Client: The target is the ImmA/IrrE family metallo-endopeptidase from Rothia nasimurium: MRDNRDPWAEAERRGVKIIEVPRRALKNRDGITHGNTIYIAADLTGRELISVLWHELGHHARGDSCFPRALTPRIEAACDLYAAQALINEQELLRLASIYPDNPARIAYELGVADWVLDAWARAYPLVAIEEYAAA

The starting minibinder is: MSARYLLRAARRILRRAARRIRRRRFGPGTSFLFRFAAAVARVALRRVAGDPEVRARIRESLVELYDLYRRRRRRRRRRRRRRRR

Consultant: All structures and binding effects here come from computation rather than measurement.

Client: Is the S31V variant predicted to bind more strongly than the starting design?

Consultant: Yes, more strongly. Neither side chain at this helix 2 position steadily touches the target, so contacts don't explain the gain. S31V is kept in the reference, our best design so far.

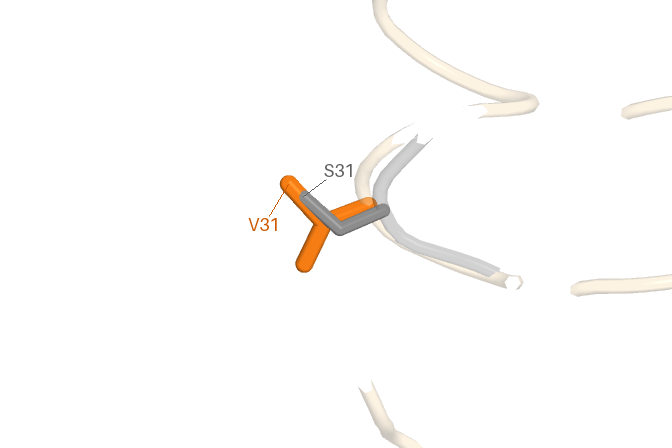
S31V, with the old side chain gray and the new orange; target residues, blue in these close-ups, are too distant to appear. Here and below, any dashes link polar atoms that lie close in one sampled model; the text counts only contacts that most of the models share.

Client: R35G/Y66A would impair recognition of the target. True?

Consultant: True, severely: the prediction yields no reliable bound arrangement. Binder R35 in helix 2 and Y66 in helix 3 both rest on target L127. Losing that cover, or loosening a helix with glycine, could be responsible.

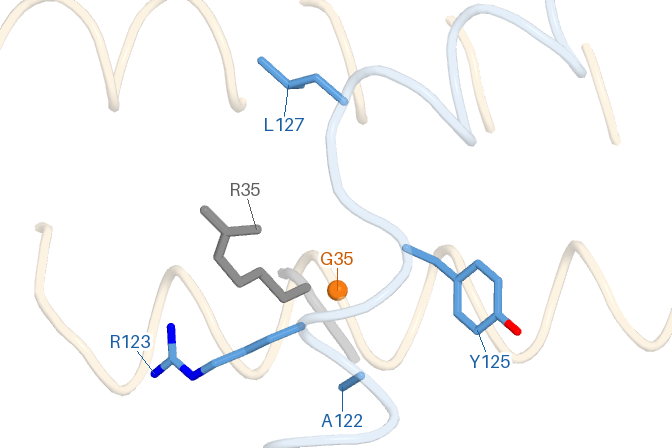
R35G beside target A122, R123, Y125 and L127.

Client: Does L6A hurt or help binding?

Consultant: Neither, as modelled. Alanine gives up this helix 1 contact with target L94, but binder A9 picks it up, perhaps compensating. The reference stands.

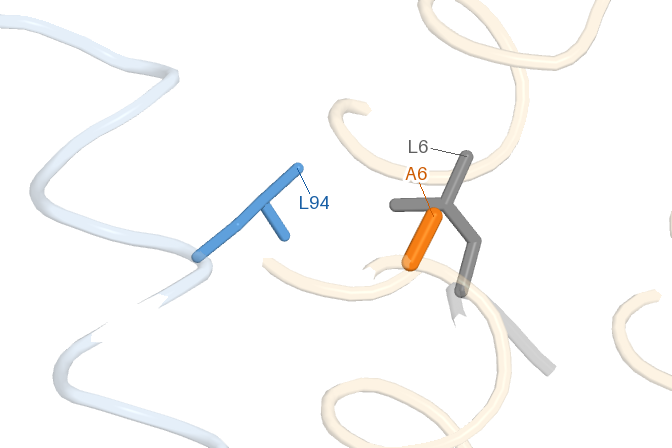
L6A beside target L94.

Client: Which better describes V40L, a stronger binder than the reference or a weaker one?

Consultant: Neither; predicted binding is equivalent. Valine in helix 2 touches target W121, and leucine also reaches L93, L94 and A97. The extra hydrophobic contact brings no clear benefit, so valine stays.

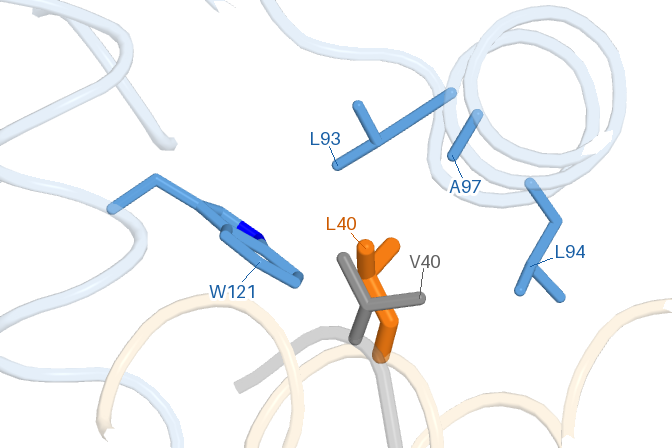
V40L among target L93, L94, A97 and W121.

Client: Is A39V a stronger binder than the reference?

Consultant: No, it is predicted to be weaker. Both helix 2 side chains sit against target W121, A122 and Y125, but binder F36 now loses W121. Branched valine may crowd a snug spot.

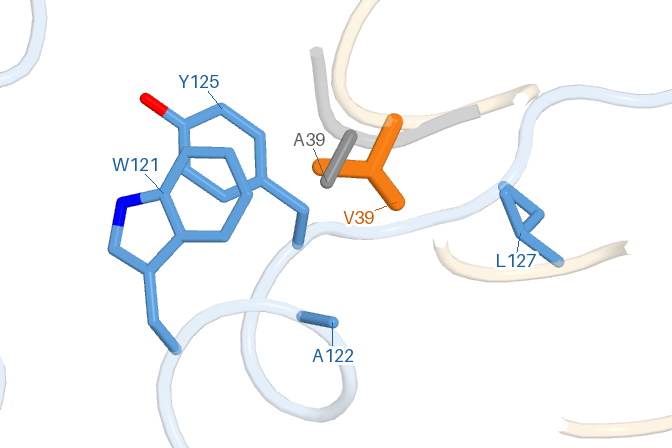
A39V near target W121, A122, Y125 and L127.

Client: R35W would impair recognition. True?

Consultant: True, in the model. Tryptophan removes a positive charge near target R123, keeps the R123 and L127 contacts and adds P126. Yet binder A39 and V43 lose target Y125, suggesting that the bulky ring unsettles helix 2.

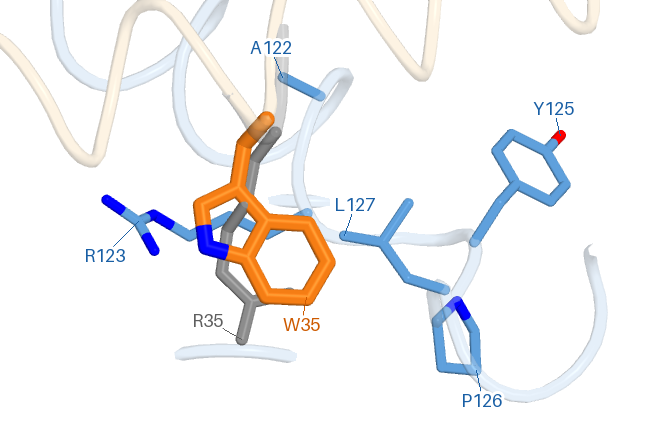
R35W beside target R123, P126 and L127.

Client: Does A9E/Y66W hurt or help?

Consultant: It hurts predicted binding. Glutamate in helix 1 adds a hydrogen bond to target S98, while binder Y5 loses its own. Tryptophan trades target L127 for I130, E131 and A134. Neither edit can be blamed separately.

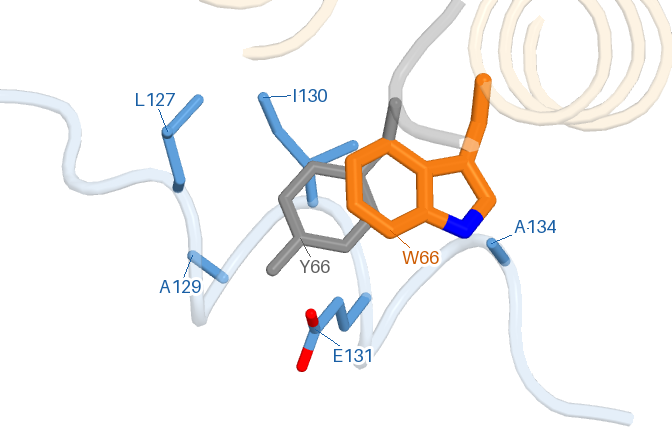
Y66W near target L127, I130, E131 and A134.

Client: Is F34L/F36K better described as stronger or weaker?

Consultant: Far weaker by prediction, with no dependable docking. In helix 2, F34 touches target L127, while F36 nestles among L93, P104, I107, L118, W121 and A122. Burying a charge there is probably costly, though F34L may contribute.

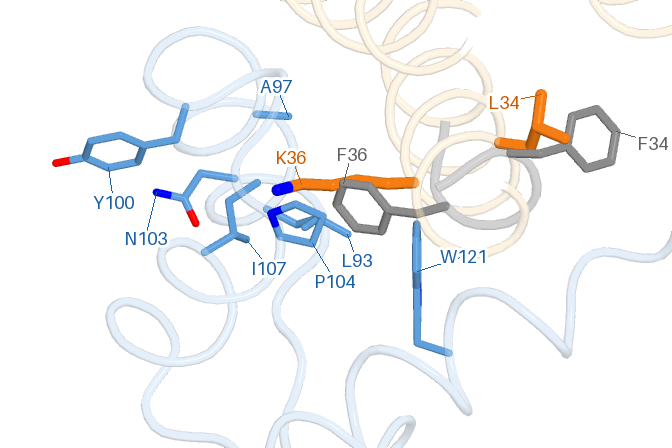
F34L/F36K laid onto the reference pose, near target L93, P104, I107 and W121.

Client: Does R16M/A44P bind more strongly than the reference?

Consultant: No, the model makes it much weaker and cannot place it confidently. Methionine cannot keep the salt bridge from helix 1 to target D102. Position 44 only grazes target L94, but proline could break helix 2. Either might explain it.

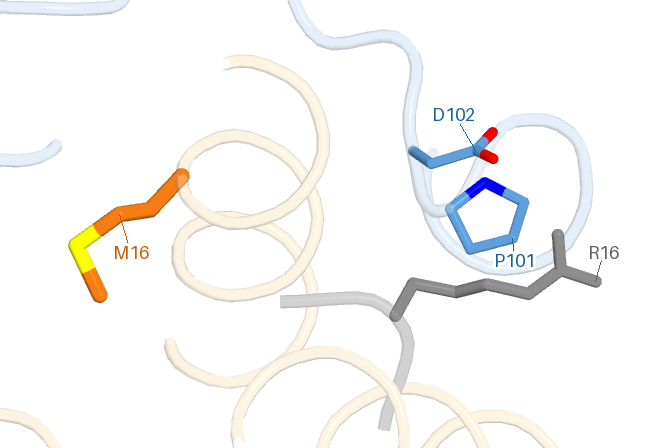
R16M laid onto the reference pose, beside target P101 and D102.

Client: R46Y would impair recognition. True?

Consultant: True, as computed. This helix 2 arginine forms a salt bridge with target E90 and a hydrogen bond with Y125. Tyrosine loses both and merely brushes V128 as the binder shifts, so those polar links appear valuable.

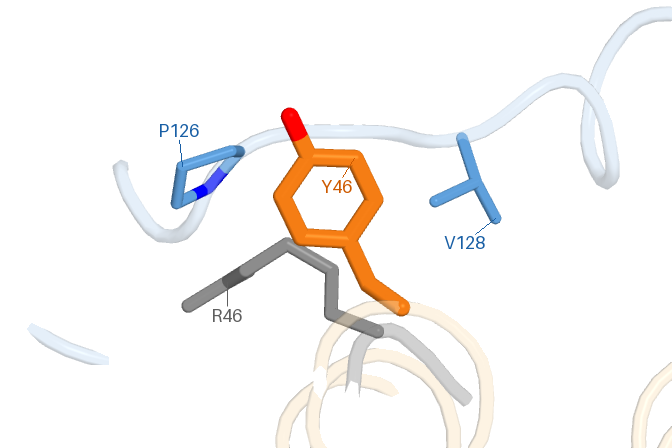
R46Y near target P126 and V128, with the old binder laid onto the new pose.

Client: Does F32Y hurt or help?

Consultant: Neither, in the prediction. Both rings in helix 2 lie against target P104 and D119, and the added hydroxyl finds no new partner. Phenylalanine stays.

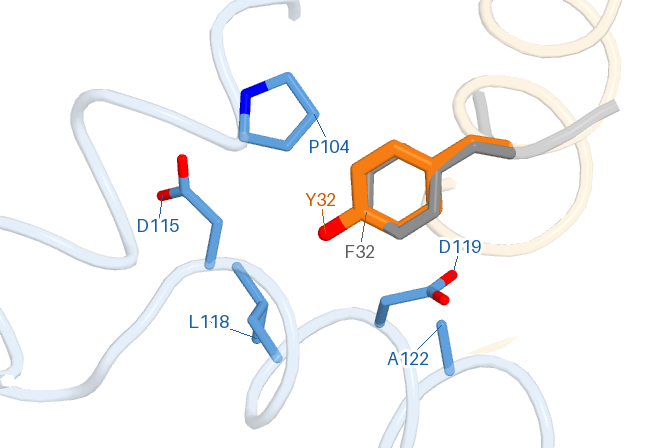
F32Y near target P104, D115, L118 and D119.

Client: Which describes R12K/R42Q, a stronger binder or a weaker one?

Consultant: A far stronger one, by prediction. Lysine in helix 1 keeps the contact with target P101. Glutamine in helix 2 gives up a salt bridge to target E132, keeps Y125, reaches I130 and hydrogen-bonds to the P126 backbone. The binder shifts, bringing its L62 and V63 against target I130 and A134. That closer fit of helix 3 may explain the gain, which belongs to the pair. Both edits join the reference.

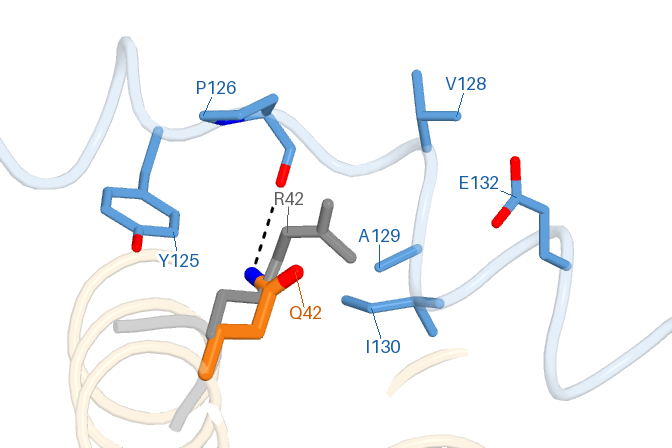
R42Q near target Y125, P126, I130 and E132.

Client: Is A39L stronger than this reference?

Consultant: No, it is predicted to be far weaker, with no trustworthy bound structure. Alanine fits against target W121 and Y125, where leucine probably lacks room.

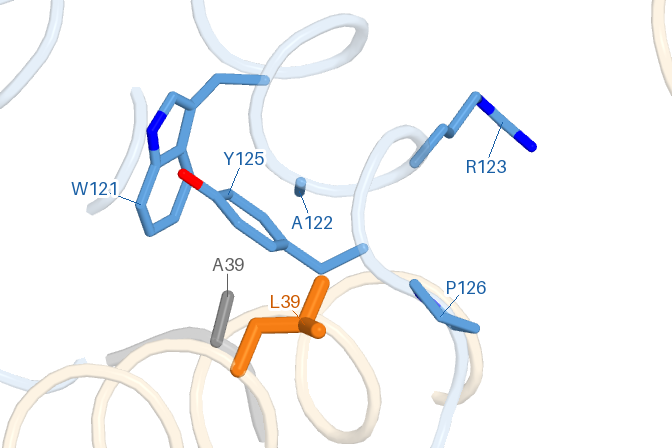
A39L near target W121, A122 and Y125.

Client: R59L would impair recognition. True?

Consultant: Not true; modelled recognition holds steady. Both helix 3 side chains lean on target Y133, so the charge seems dispensable. The reference keeps arginine.

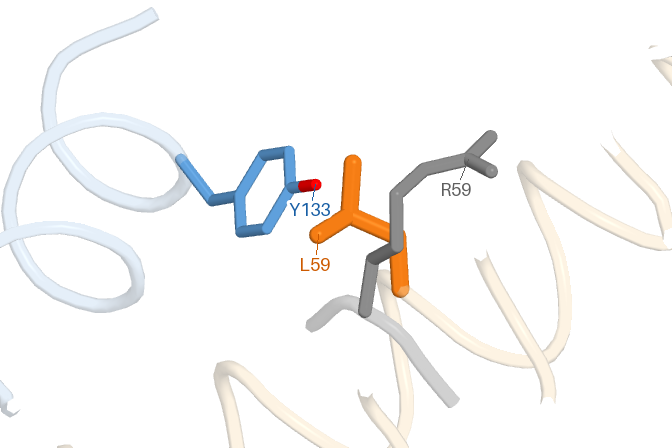
R59L beside target Y133.

Client: Does F36Y/R46Y hurt or help?

Consultant: It greatly hurts predicted binding. Binder Y36 hydrogen-bonds to the target P101 backbone but leaves L118, W121 and A122, while Y46 again forfeits E90 and Y125. R46Y alone is unfavorable in the earlier reference, so the share due to F36Y is uncertain.

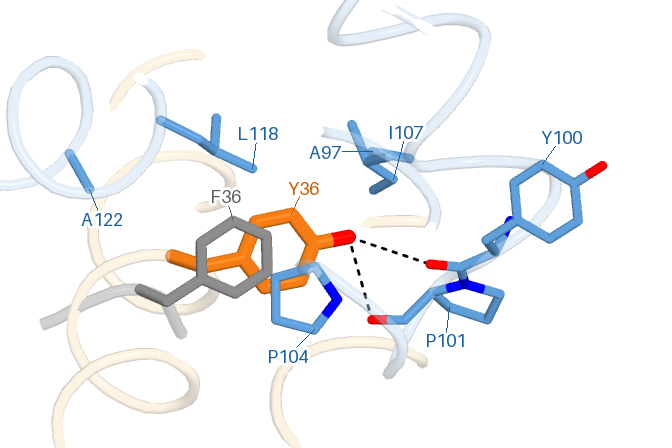
F36Y among target A97, P101, P104, I107 and L118.

Client: Is Y66M the stronger binder or the weaker?

Consultant: The weaker, as computed. Tyrosine rests on target I130 and E131 and hydrogen-bonds to the latter. Methionine touches L127 and I130 but loses that bond, and binder V63 slips off target A134. The ring and hydroxyl may help seat helix 3.

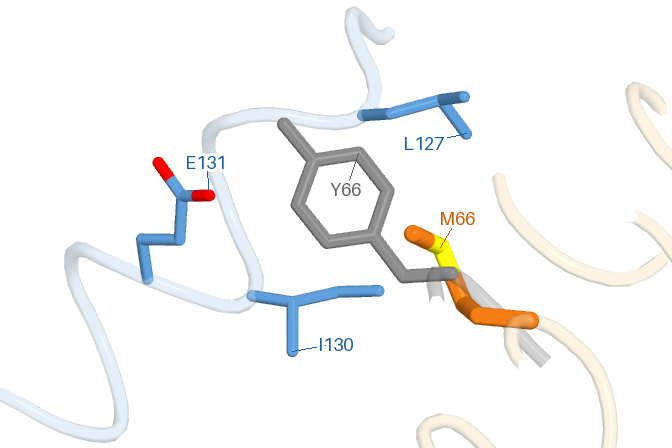
Y66M near target L127, I130 and E131.

Client: Does A39M bind more strongly than the reference?

Consultant: No, far more weakly in the model. Methionine adds target L93 and A122, but binder F36 loses W121, and binder Q42 and L62 lose I130. As with valine and leucine, extra bulk seems to disturb the fit.

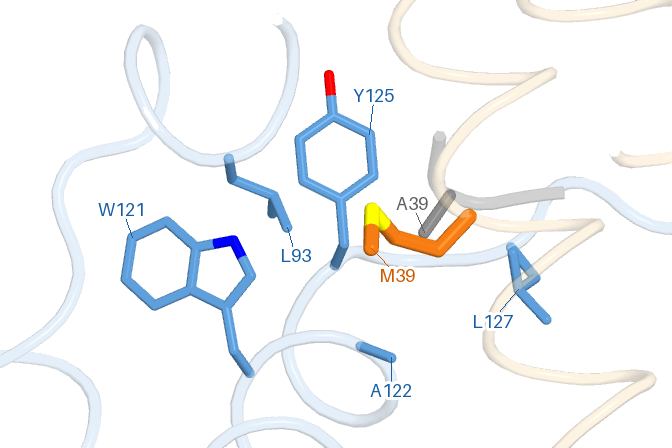
A39M among target L93, W121, A122 and Y125.

Client: A9L would impair recognition. True?

Consultant: Not true; predicted recognition improves. Alanine touches only target S98, whereas leucine also reaches L94 and A97, plausibly filling spare hydrophobic space beside helix 1. Binder R20 also gains a salt bridge to target D102, although binder Q42 and R35 lose their bonds to the target backbone. A9L joins the reference.

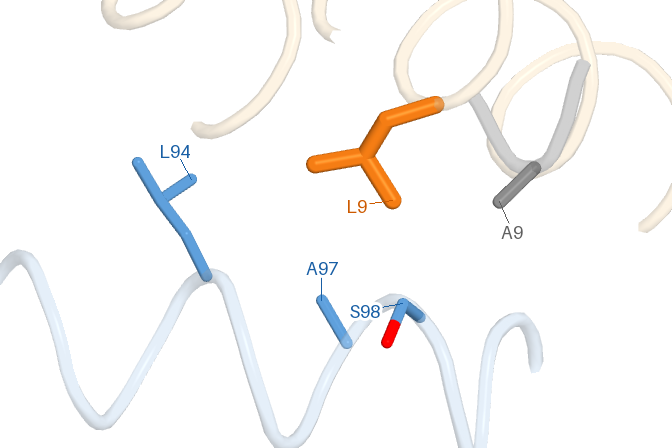
A9L beside target L94, A97 and S98.

Client: Does F36W hurt or help?

Consultant: Neither, as predicted. Tryptophan keeps target P104, I107 and L118 and adds A97 and P101. The pocket appears to accept a larger ring without rewarding it, so phenylalanine stays.

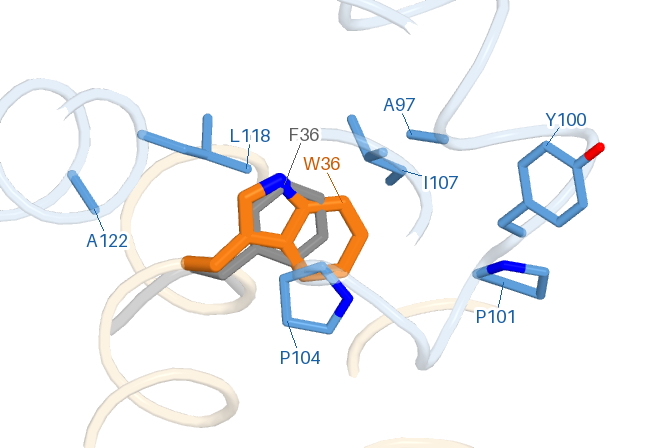
F36W among target A97, P101, P104, I107 and L118.

Client: Which design is best overall?

Consultant: The one carrying A9L/R12K/S31V/R42Q, with a confidently modelled interface and far better predicted binding than the start: MSARYLLRLARKILRRAARRIRRRRFGPGTVFLFRFAAAVAQVALRRVAGDPEVRARIRESLVELYDLYRRRRRRRRRRRRRRRR

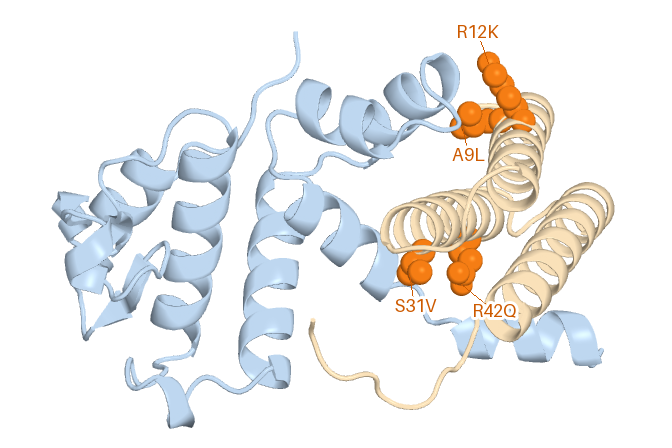
The final complex, with the target pale blue, the binder pale orange and the changed side chains as orange spheres.

Client: What does this target want from a binder?

Consultant: The predictions favor a hydrophobic center on helix 2: phenylalanine or tryptophan at binder position 36 against target P104, I107 and L118, and small alanine at 39 against W121 and Y125. On helix 1, leucine at 9 suits target L94 and A97. On helix 3, tyrosine at 66 suits I130 and E131.

Around these, the favored design pairs binder R46 with target E90, and binder R16 and R20 with target D102. It also carries K12 and Q42, supported only as a pair, and V31, whose benefit is unexplained.

The predictions argue against enlarging position 39, putting tryptophan at 35, or replacing R46 with tyrosine or Y66 with methionine. Charge at 36 and glycine or proline within helix 2 look risky, though they appear only in combined edits. Extra contacts alone are a poor guide, especially when they come at the cost of neighboring ones.